# A nanobody against a DUF1871 domain-containing protein

The binder covers a largely helical surface of a DUF1871 domain-containing protein from Prevotellaceae, where exposed hydrophobic side chains lie among polar and charged ones.

Target sequence: MKEFYKRINLILANWNPLSIPKNTAEVEYLHYIPIIISLCNSKKKLESYLIKISLEMGLPRNKRLLKEISRIVNDIIKESLEQK

Starting nanobody: QVQLQESGGGLVQAGSSLRLACAATGSISRYLSFGWYRQAPGKQRGMVAIIVNDVLTGYADSVKGRFTISRDNAKNTVYLQMNSLKPEDTATYYCHANVGLNADDPIDYANYWGQGTQVTVSS

Modelled complex:
Amino acid sequence: MKEFYKRINLILANWNPLSIPKNTAEVEYLHYIPIIISLCNSKKKLESYLIKISLEMGLPRNKRLLKEISRIVNDIIKESLEQK
Amino acid sequence: QVQLQESGGGLVQAGSSLRLACAATGSISRYLSFGWYRQAPGKQRGMVAIIVNDVLTGYADSVKGRFTISRDNAKNTVYLQMNSLKPEDTATYYCHANVGLNADDPIDYANYWGQGTQVTVSS
């Protein structure tokens, strides 16, 4: 469980949509993890959630964001399937 | 409805310790995260410490190694142990909880804030 949360946080911190310093990025996105993990069984719901929180962070809805989110969703789902 | 009540703030000298407590009351089905935030005059409210789903903790760089967040589920209480306090830690400290409202719907959640407790650290 703890390693799974750490791996999800690594994905979020590496994505770093706010482009903040690394040490800050490693804690800035932690609070999104519980819901992200709850949605790992639905690619569509996870994608919708990541779009929603990105817009709340102030990111513009454009093709670059949607492409990044699609990649992040795939990475997160892959980690969830490797969770045993 | 959840209510959060902070306690344990005060005026202390640098190098002292304090322990803040945040008691949660009301119907609580599932905590997603608990956190401590602080706001000094003229600054934005910033994260100090967070505990996520009782699994991970995170700390602001300025408090790492000095502050420890913990939770007592039996008392519905979260704590912030603050050691080696510095004048820069002077702020109003706010408790925050993110609470799931529906076990069958993960995006049905709410955020709650306490009223704040003042911590003042003199030289």
């Amino acid at each position: 469980m703890k390693e799974f949360y750490k791996r999800i946080n690594l994905i979020l911190a590496n994505w770093n949509p706010l482009s903040i310093p690394k040490n800050t990025a490693e804690v800035e996105y932690l609070h999104y993890i519980p819901i992200i993990i709850s949605l790992c069984n639905s690619k569509k719901k996870l994608e919708s959630y990541l779009i929603k929180i990105s817009l709340e962070m102030g990111l513009p809805r454009n093709k670059r964001l949607l492409k990044e989110i699609s990649r992040i969703v795939n990475d997160i789902i892959k980690e969830s399937l490797e969770q045993k | 409805q959840v209510q959060l009540q902070e306690s344990g703030g005060g005026l202390v000298q640098a190098g002292s310790s304090l322990r803040l407590a945040c008691a949660a009351t009301g119907s609580i089905s599932r905590y997603l995260s608990f956190g401590w935030y602080r706001q000094a005059p003229g600054k934005q409210r910033g994260m100090v410490a967070i505990i996520v789903n009782d699994v991970l903790t995170g700390y602001a760089d300025s408090v790492k190694g000095r502050f420890t967040i913990s939770r007592d589920n039996a008392k519905n209480t979260v704590y912030l142990q603050m050691n080696s306090l510095k004048p820069e830690d002077t702020a109003t400290y706010y408790c925050h909880a993110n609470v799931g409202l529906n076990a069958d719907d993960p995006i049905d959640y709410a955020n709650y804030w306490g009223q704040g407790t003042q911590v003042t650290v003199s030289s």

Every structure and binding outcome here is computed, and none is measured. Residues are numbered sequentially along each chain, without an antibody numbering scheme. Each step mutates the baseline, the best design so far, and is compared with it.

## The CDR2 and CDR3 contacts

Q: Step 1 is T57V in the binder's CDR2, where the threonine only grazes target L30. What is the predicted consequence for binding?

A: None. The valine makes no lasting target contact, so the lost hydroxyl probably contributes little. The baseline stays.

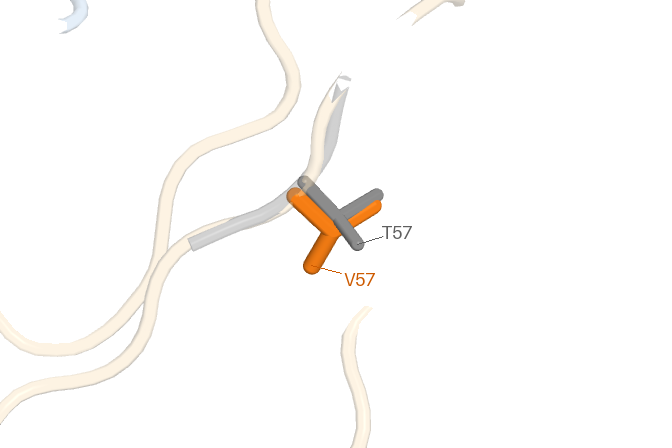
T57V, with no target residue close enough to draw; in close-ups the old side chain is gray, the new one orange and target residues blue. Throughout, dashed lines are the polar contacts of just the one model drawn; the text goes by what most predictions agree on, which may be fewer bonds.

Q: Step 2 is G58L/Y109R. G58 in CDR2 brushes target V27 and L30, while Y109 in CDR3 rests on I35 and hydrogen bonds to K52. Is the pair predicted to impair binding?

A: Yes, severely, and no reliable pose emerges. Leucine may crowd a spot suited to glycine, or arginine may be repelled by target K52. This step cannot separate the two.

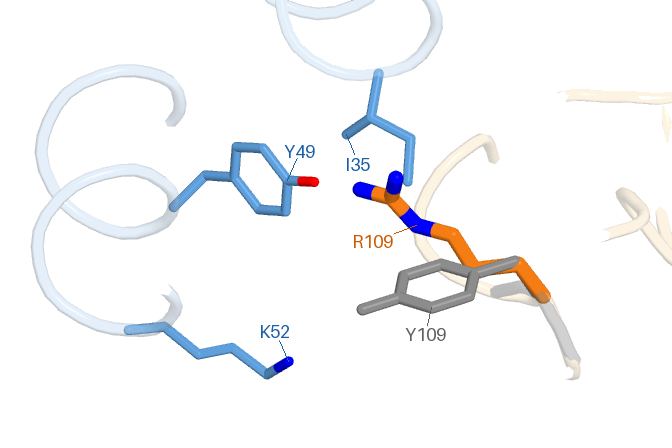
Y109R overlaid on the baseline pose, with target I35, Y49 and K52.

Q: Step 3 is I107W, at a CDR3 isoleucine lying against target L39. Would you expect affinity to go up or down?

A: Down, by the prediction. The variant cannot be placed with confidence, perhaps because the broad, rigid indole needs more room than this site offers.

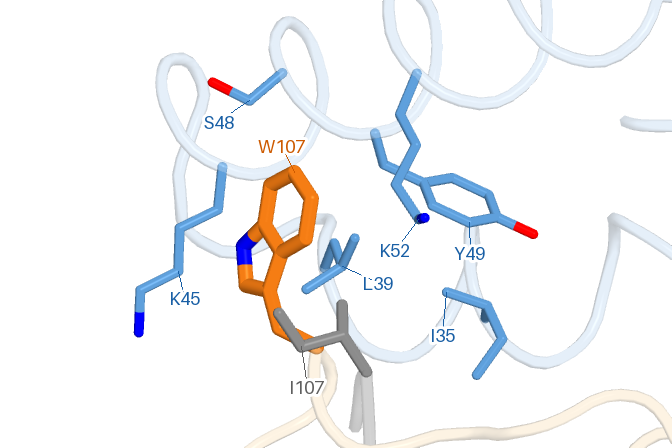
I107W with target I35, L39, K45, S48, Y49 and K52.

## Around the target's H31 and I35

Q: Step 4 is N98K, at a CDR3 asparagine with no stable target contact. Is this a stronger or a weaker candidate?

A: Stronger, the prediction says, and it becomes the baseline. K98 hydrogen bonds to both the side chain and the backbone of target H31. Binder N53 also gains contact with P34, and framework D61 with N23. Lysine's length probably bridges a gap that asparagine cannot.

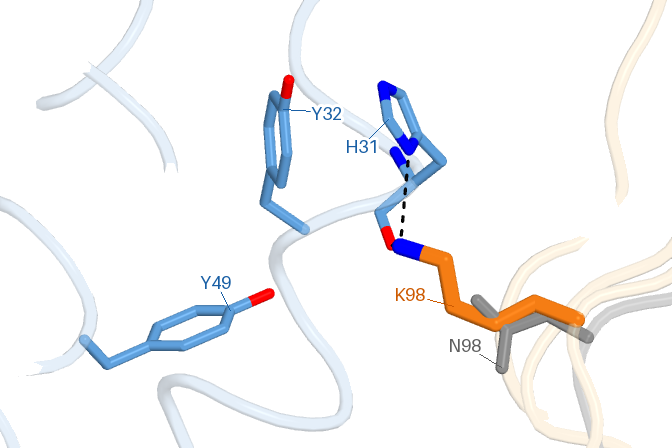
N98K with target H31, Y32 and Y49.

Q: Step 5 is I107S. The isoleucine now lightly touches target I35, L39 and Y49. What verdict describes the predicted effect on binding?

A: Decline. Serine keeps only a faint contact with I35. Even loose hydrophobic cover seems useful here, and a small polar side chain supplies little of it.

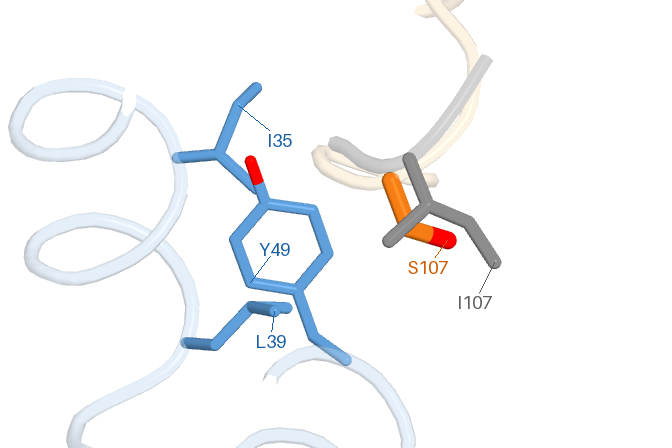
I107S with target I35, L39 and Y49.

Q: Step 6 is L32V, at a CDR1 leucine that sits on target P34 and I35. Does it impair modelled binding?

A: Yes, it does. Valine keeps P34 but loses I35, probably because it is one carbon shorter. Binder I107 settles against Y49, which is not enough to compensate.

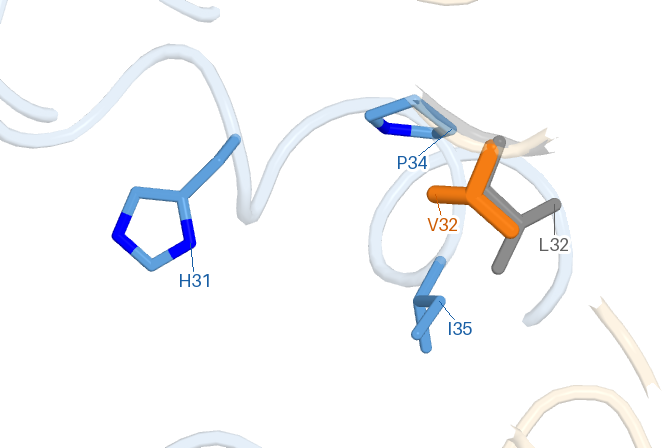
L32V with target H31, P34 and I35.

## The target's first helix and its neighbors

Q: Step 7 is L56W/Y59H, both in CDR2. L56 nestles against target K2, Y5, K6 and L30, while Y59 skims V27. Which way would you expect affinity to move?

A: Sharply down, as computed, with no dependable pose. Tryptophan may be too large for a site so well surrounded, though the histidine could share the responsibility.

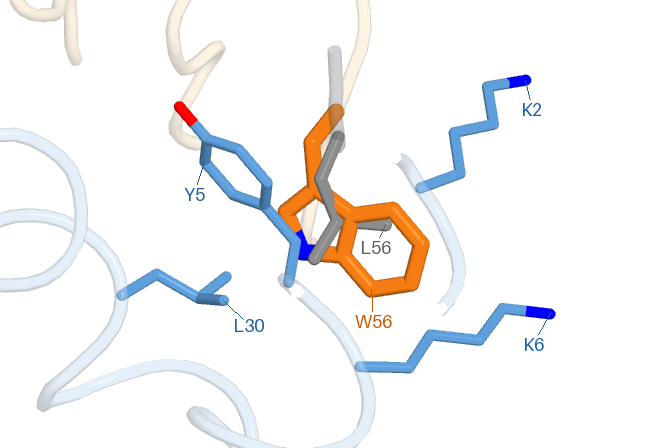
L56W with target K2, Y5, K6 and L30.

Q: Step 8 is S33T/V55I. S33 in CDR1 has no persistent target contact, and V55 in CDR2 lies on M1, K2 and Y5. Does the pair make a stronger or a weaker candidate?

A: A stronger one in the model, and both mutations join the baseline. T33 reaches target H31 and P34, while I55 keeps the valine's partners. Each adds one carbon, which may tighten the fit, but neither is tested alone.

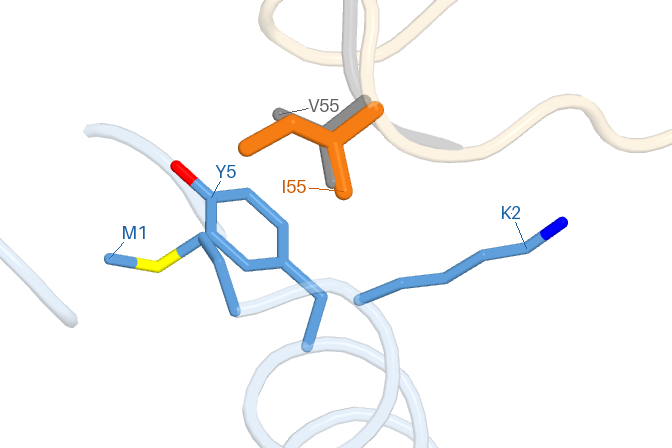
V55I with target M1, K2 and Y5.

## CDR3 near the target's L39 and Y49

Q: Step 9 is Y59R/P106L. Y59 just reaches target V27, and P106 in CDR3 presses on S38 and L39. What is predicted for binding?

A: Decline, and a large one. R59 still grazes V27, and L106 keeps S38 but loses L39, which binder I107 picks up. Proline may hold the loop in a useful shape, or the added positive charge may be unwelcome.

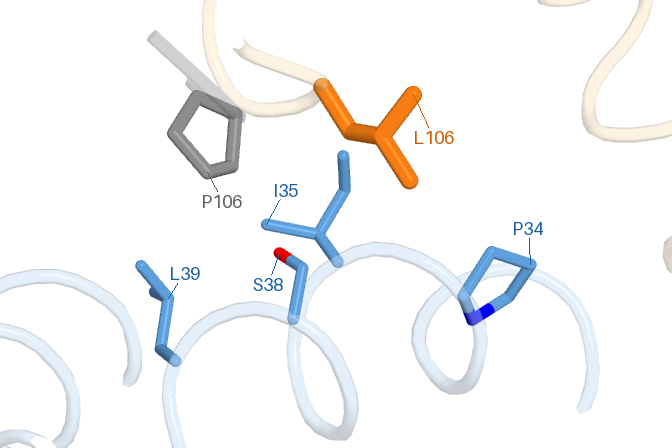
P106L with target P34, I35, S38 and L39.

Q: Step 10 is I107M, with the isoleucine now resting on target Y49. Is binding expected to suffer?

A: No; predicted binding is left intact, and the baseline keeps isoleucine. Methionine also rests on Y49, and binder Y109 regains its hydrogen bond to K52. Taken with tryptophan and serine, this suggests that the site suits a medium-sized hydrophobic residue.

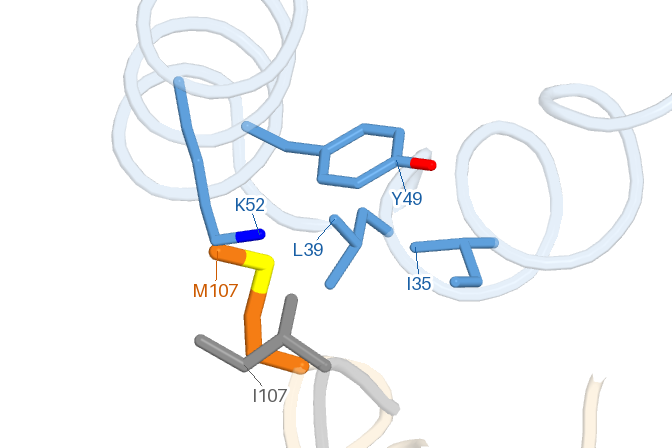
I107M with target I35, L39, Y49 and K52.

## The target's Y5 and H31

Q: Step 11 is V52G, at a CDR2 valine tucked among target Y5, L30 and P34. In your view, does affinity rise or fall?

A: It is predicted to fall steeply, and the pose becomes uncertain. Glycine probably leaves a cavity where valine links three target residues, and it may also loosen the loop.

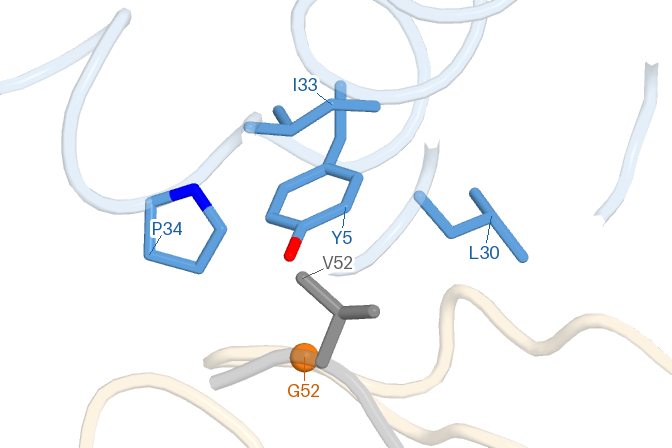
V52G with target Y5, L30, I33 and P34.

Q: Step 12 is I55T/Y109F. I55 covers target M1, K2 and Y5, and Y109 leans on I35. Would this be a stronger or a weaker candidate?

A: Far weaker, by the prediction. The binder shifts, neither new residue holds a target contact, and binder L56 loses K2. One mutation adds a hydroxyl to a greasy contact and the other removes one that can bond to K52, so either could matter.

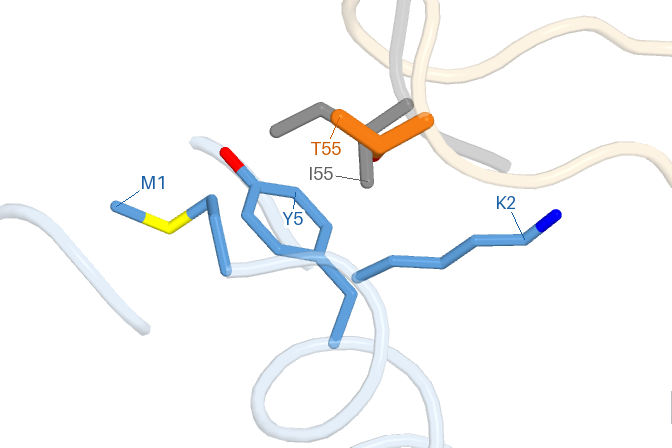
I55T with target M1, K2 and Y5.

Q: Step 13 is I55V/K98L. I55 lies on target M1, K2 and Y5, and K98 makes its hydrogen bonds to H31. What is the computed consequence for binding?

A: None, so the baseline stands. V55 keeps the same partners, while L98 only brushes H31 and I35. Elsewhere in CDR3, I107 gains L39, and Y109 packs against Y49 and hydrogen bonds to K52. These contacts may offset the lost bonds to H31.

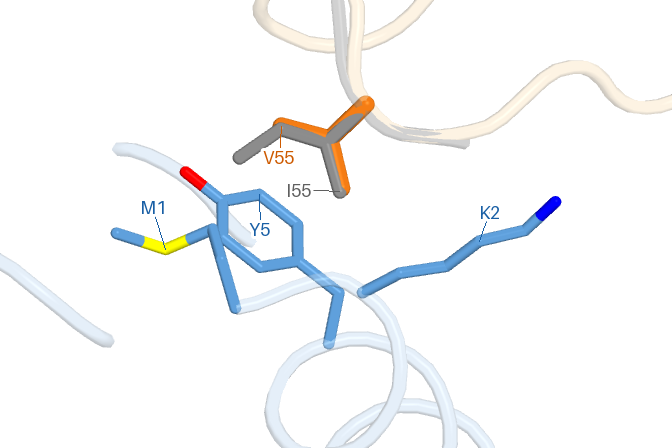
I55V with target M1, K2 and Y5.

Q: Step 14 is I55T alone, again at the contact with target M1, K2 and Y5. Does it impair predicted binding?

A: Yes, greatly, and no trustworthy pose is found. This mutation could therefore account for step 12 by itself. Threonine is close to valine in shape, so its polarity is the likely trouble against the ring of Y5 and the aliphatic part of K2.

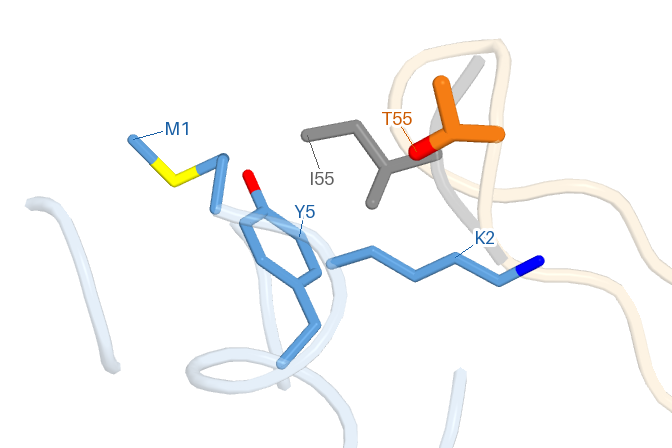
I55T overlaid on the baseline pose, with target M1, K2 and Y5.

Q: Step 15 is K98T, replacing the lysine that bonds to target H31. Would you say affinity goes up or down?

A: Down, in the model. T98 makes no lasting target contact, although binder I107 gains L39 and Y109 bonds to K52. Those gains also appear in step 13, so they do not guarantee compensation. Reach may matter: threonine and asparagine fall short of H31, whereas leucine just gets there.

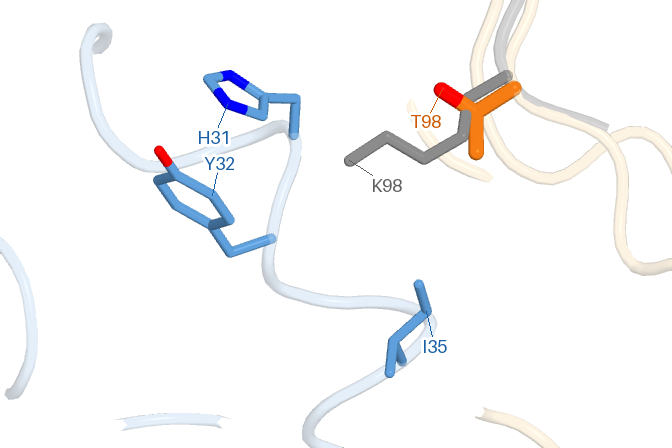
K98T with target H31, Y32 and I35.

## CDR2 and CDR1 along the target's L30 and P34

Q: Step 16 is N53L. This CDR2 asparagine hydrogen bonds to target Y5 and sits against both Y5 and P34. Is the variant a stronger or a weaker candidate?

A: Neither; it is predicted to be about equivalent and is not kept. Leucine retains only the packing on Y5. Hydrophobic contact with the ring may make up for the missing hydrogen bond.

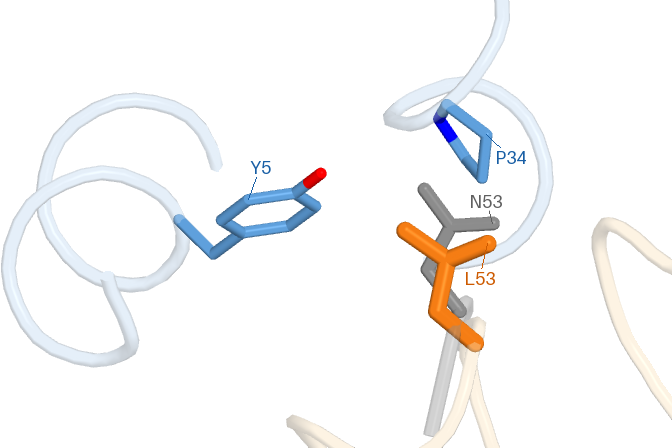
N53L with target Y5 and P34.

Q: Step 17 is G58Q, at the glycine that brushes target V27 and L30. Which verdict sums up the modelled effect on binding?

A: Decline, and a steep one, with no credible pose. Since the mutation is alone, position 58 itself is sensitive. There may be little room for a side chain, or the backbone may need glycine's flexibility.

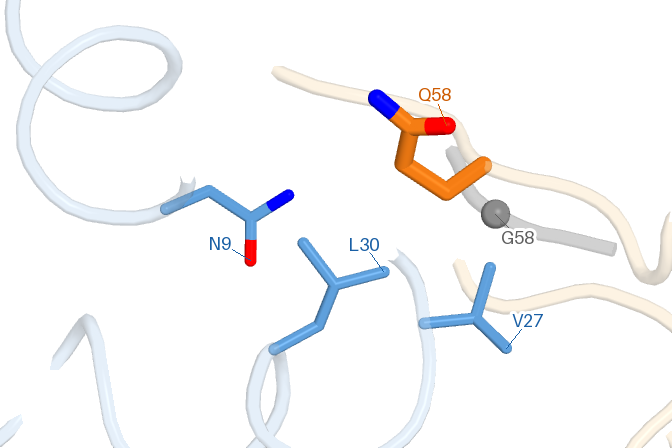
G58Q with target N9, V27 and L30.

Q: Step 18 is N53D, at the asparagine that bonds to target Y5 and touches P34. Is it predicted to impair binding?

A: No, it improves predicted binding and enters the baseline. Aspartate keeps the same contacts and binder T33 loses P34, so the contacts do not explain the gain. A carboxylate may accept the hydrogen bond from Y5 more strongly, or suit a helix that carries K2 and K6.

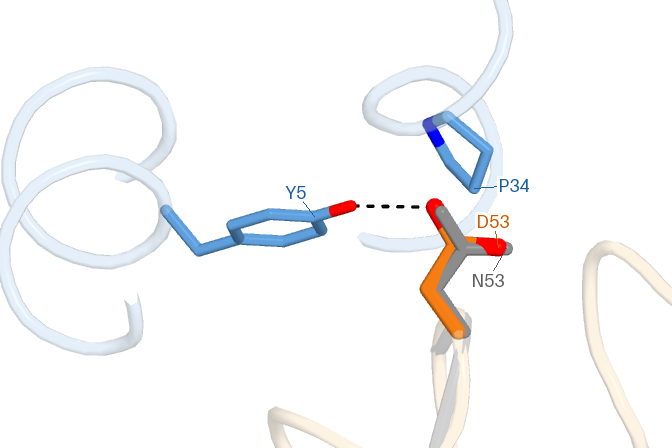
N53D with target Y5 and P34.

Q: Step 19 is L32W/G58I. L32 rests on target P34 and I35, and G58 skims V27 and L30. Do you expect affinity to go up or down?

A: Far down, the prediction says. W32 keeps the leucine's partners, I58 meets L30, and binder I55 and K98 gain packing on M1 and H31, respectively. However, binder I50 loses H31, and the hydrogen bonds from D61 to N23 and from K98 to the H31 backbone disappear. Added bulk may pry the surfaces apart, which fits the other changes at 58, though tryptophan's share is unknown.

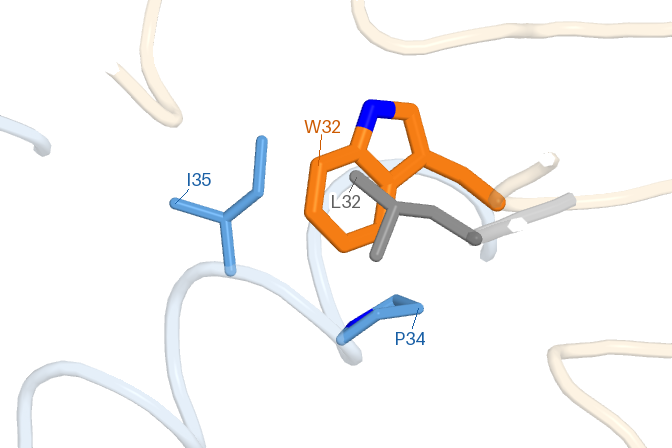
L32W with target P34 and I35.

## What this target wants from a binder

The best design is the one from step 18, carrying S33T/N53D/V55I/N98K. It is predicted to bind far better than the starting nanobody, and its interface is modelled with confidence.

Final sequence: QVQLQESGGGLVQAGSSLRLACAATGSISRYLTFGWYRQAPGKQRGMVAIIVDDILTGYADSVKGRFTISRDNAKNTVYLQMNSLKPEDTATYYCHAKVGLNADDPIDYANYWGQGTQVTVSS

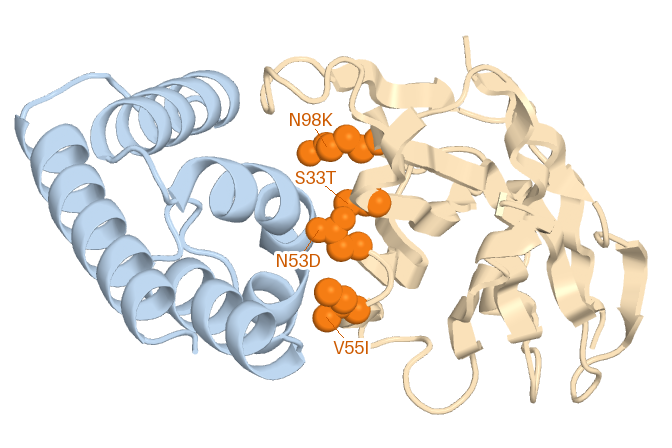
The final complex, with the target pale blue, the binder pale orange and the side chains that differ from the start as orange spheres.

The predictions favor a snug hydrophobic CDR2. Binder V52 fits among target Y5, L30 and P34, isoleucine or valine at 55 covers K2 and Y5, and L56 lies along K2, Y5 and K6. Leucine at 32 spans P34 and I35, and isoleucine or methionine at 107 meets Y49.

Among polar contacts, they favor aspartate at binder position 53 for target Y5, and lysine at 98 for H31. Leucine is tolerated at both, though at 98 it is tested only alongside I55V.

Other contacts in the final model are never tested singly. Binder T33 touches H31, I50 covers L30 and H31, M47 meets V27, P106 lies on S38 and L39, and Y109 rests on I35. Binder R30 and D61 hydrogen bond to S38 and N23, respectively.

The predictions argue against replacing the binder's G58, shrinking 32 or 52, and placing threonine at 55 or 98 or serine at 107. They also disfavor tryptophan at 107 and, on the weaker evidence of paired mutations, at 32 and 56.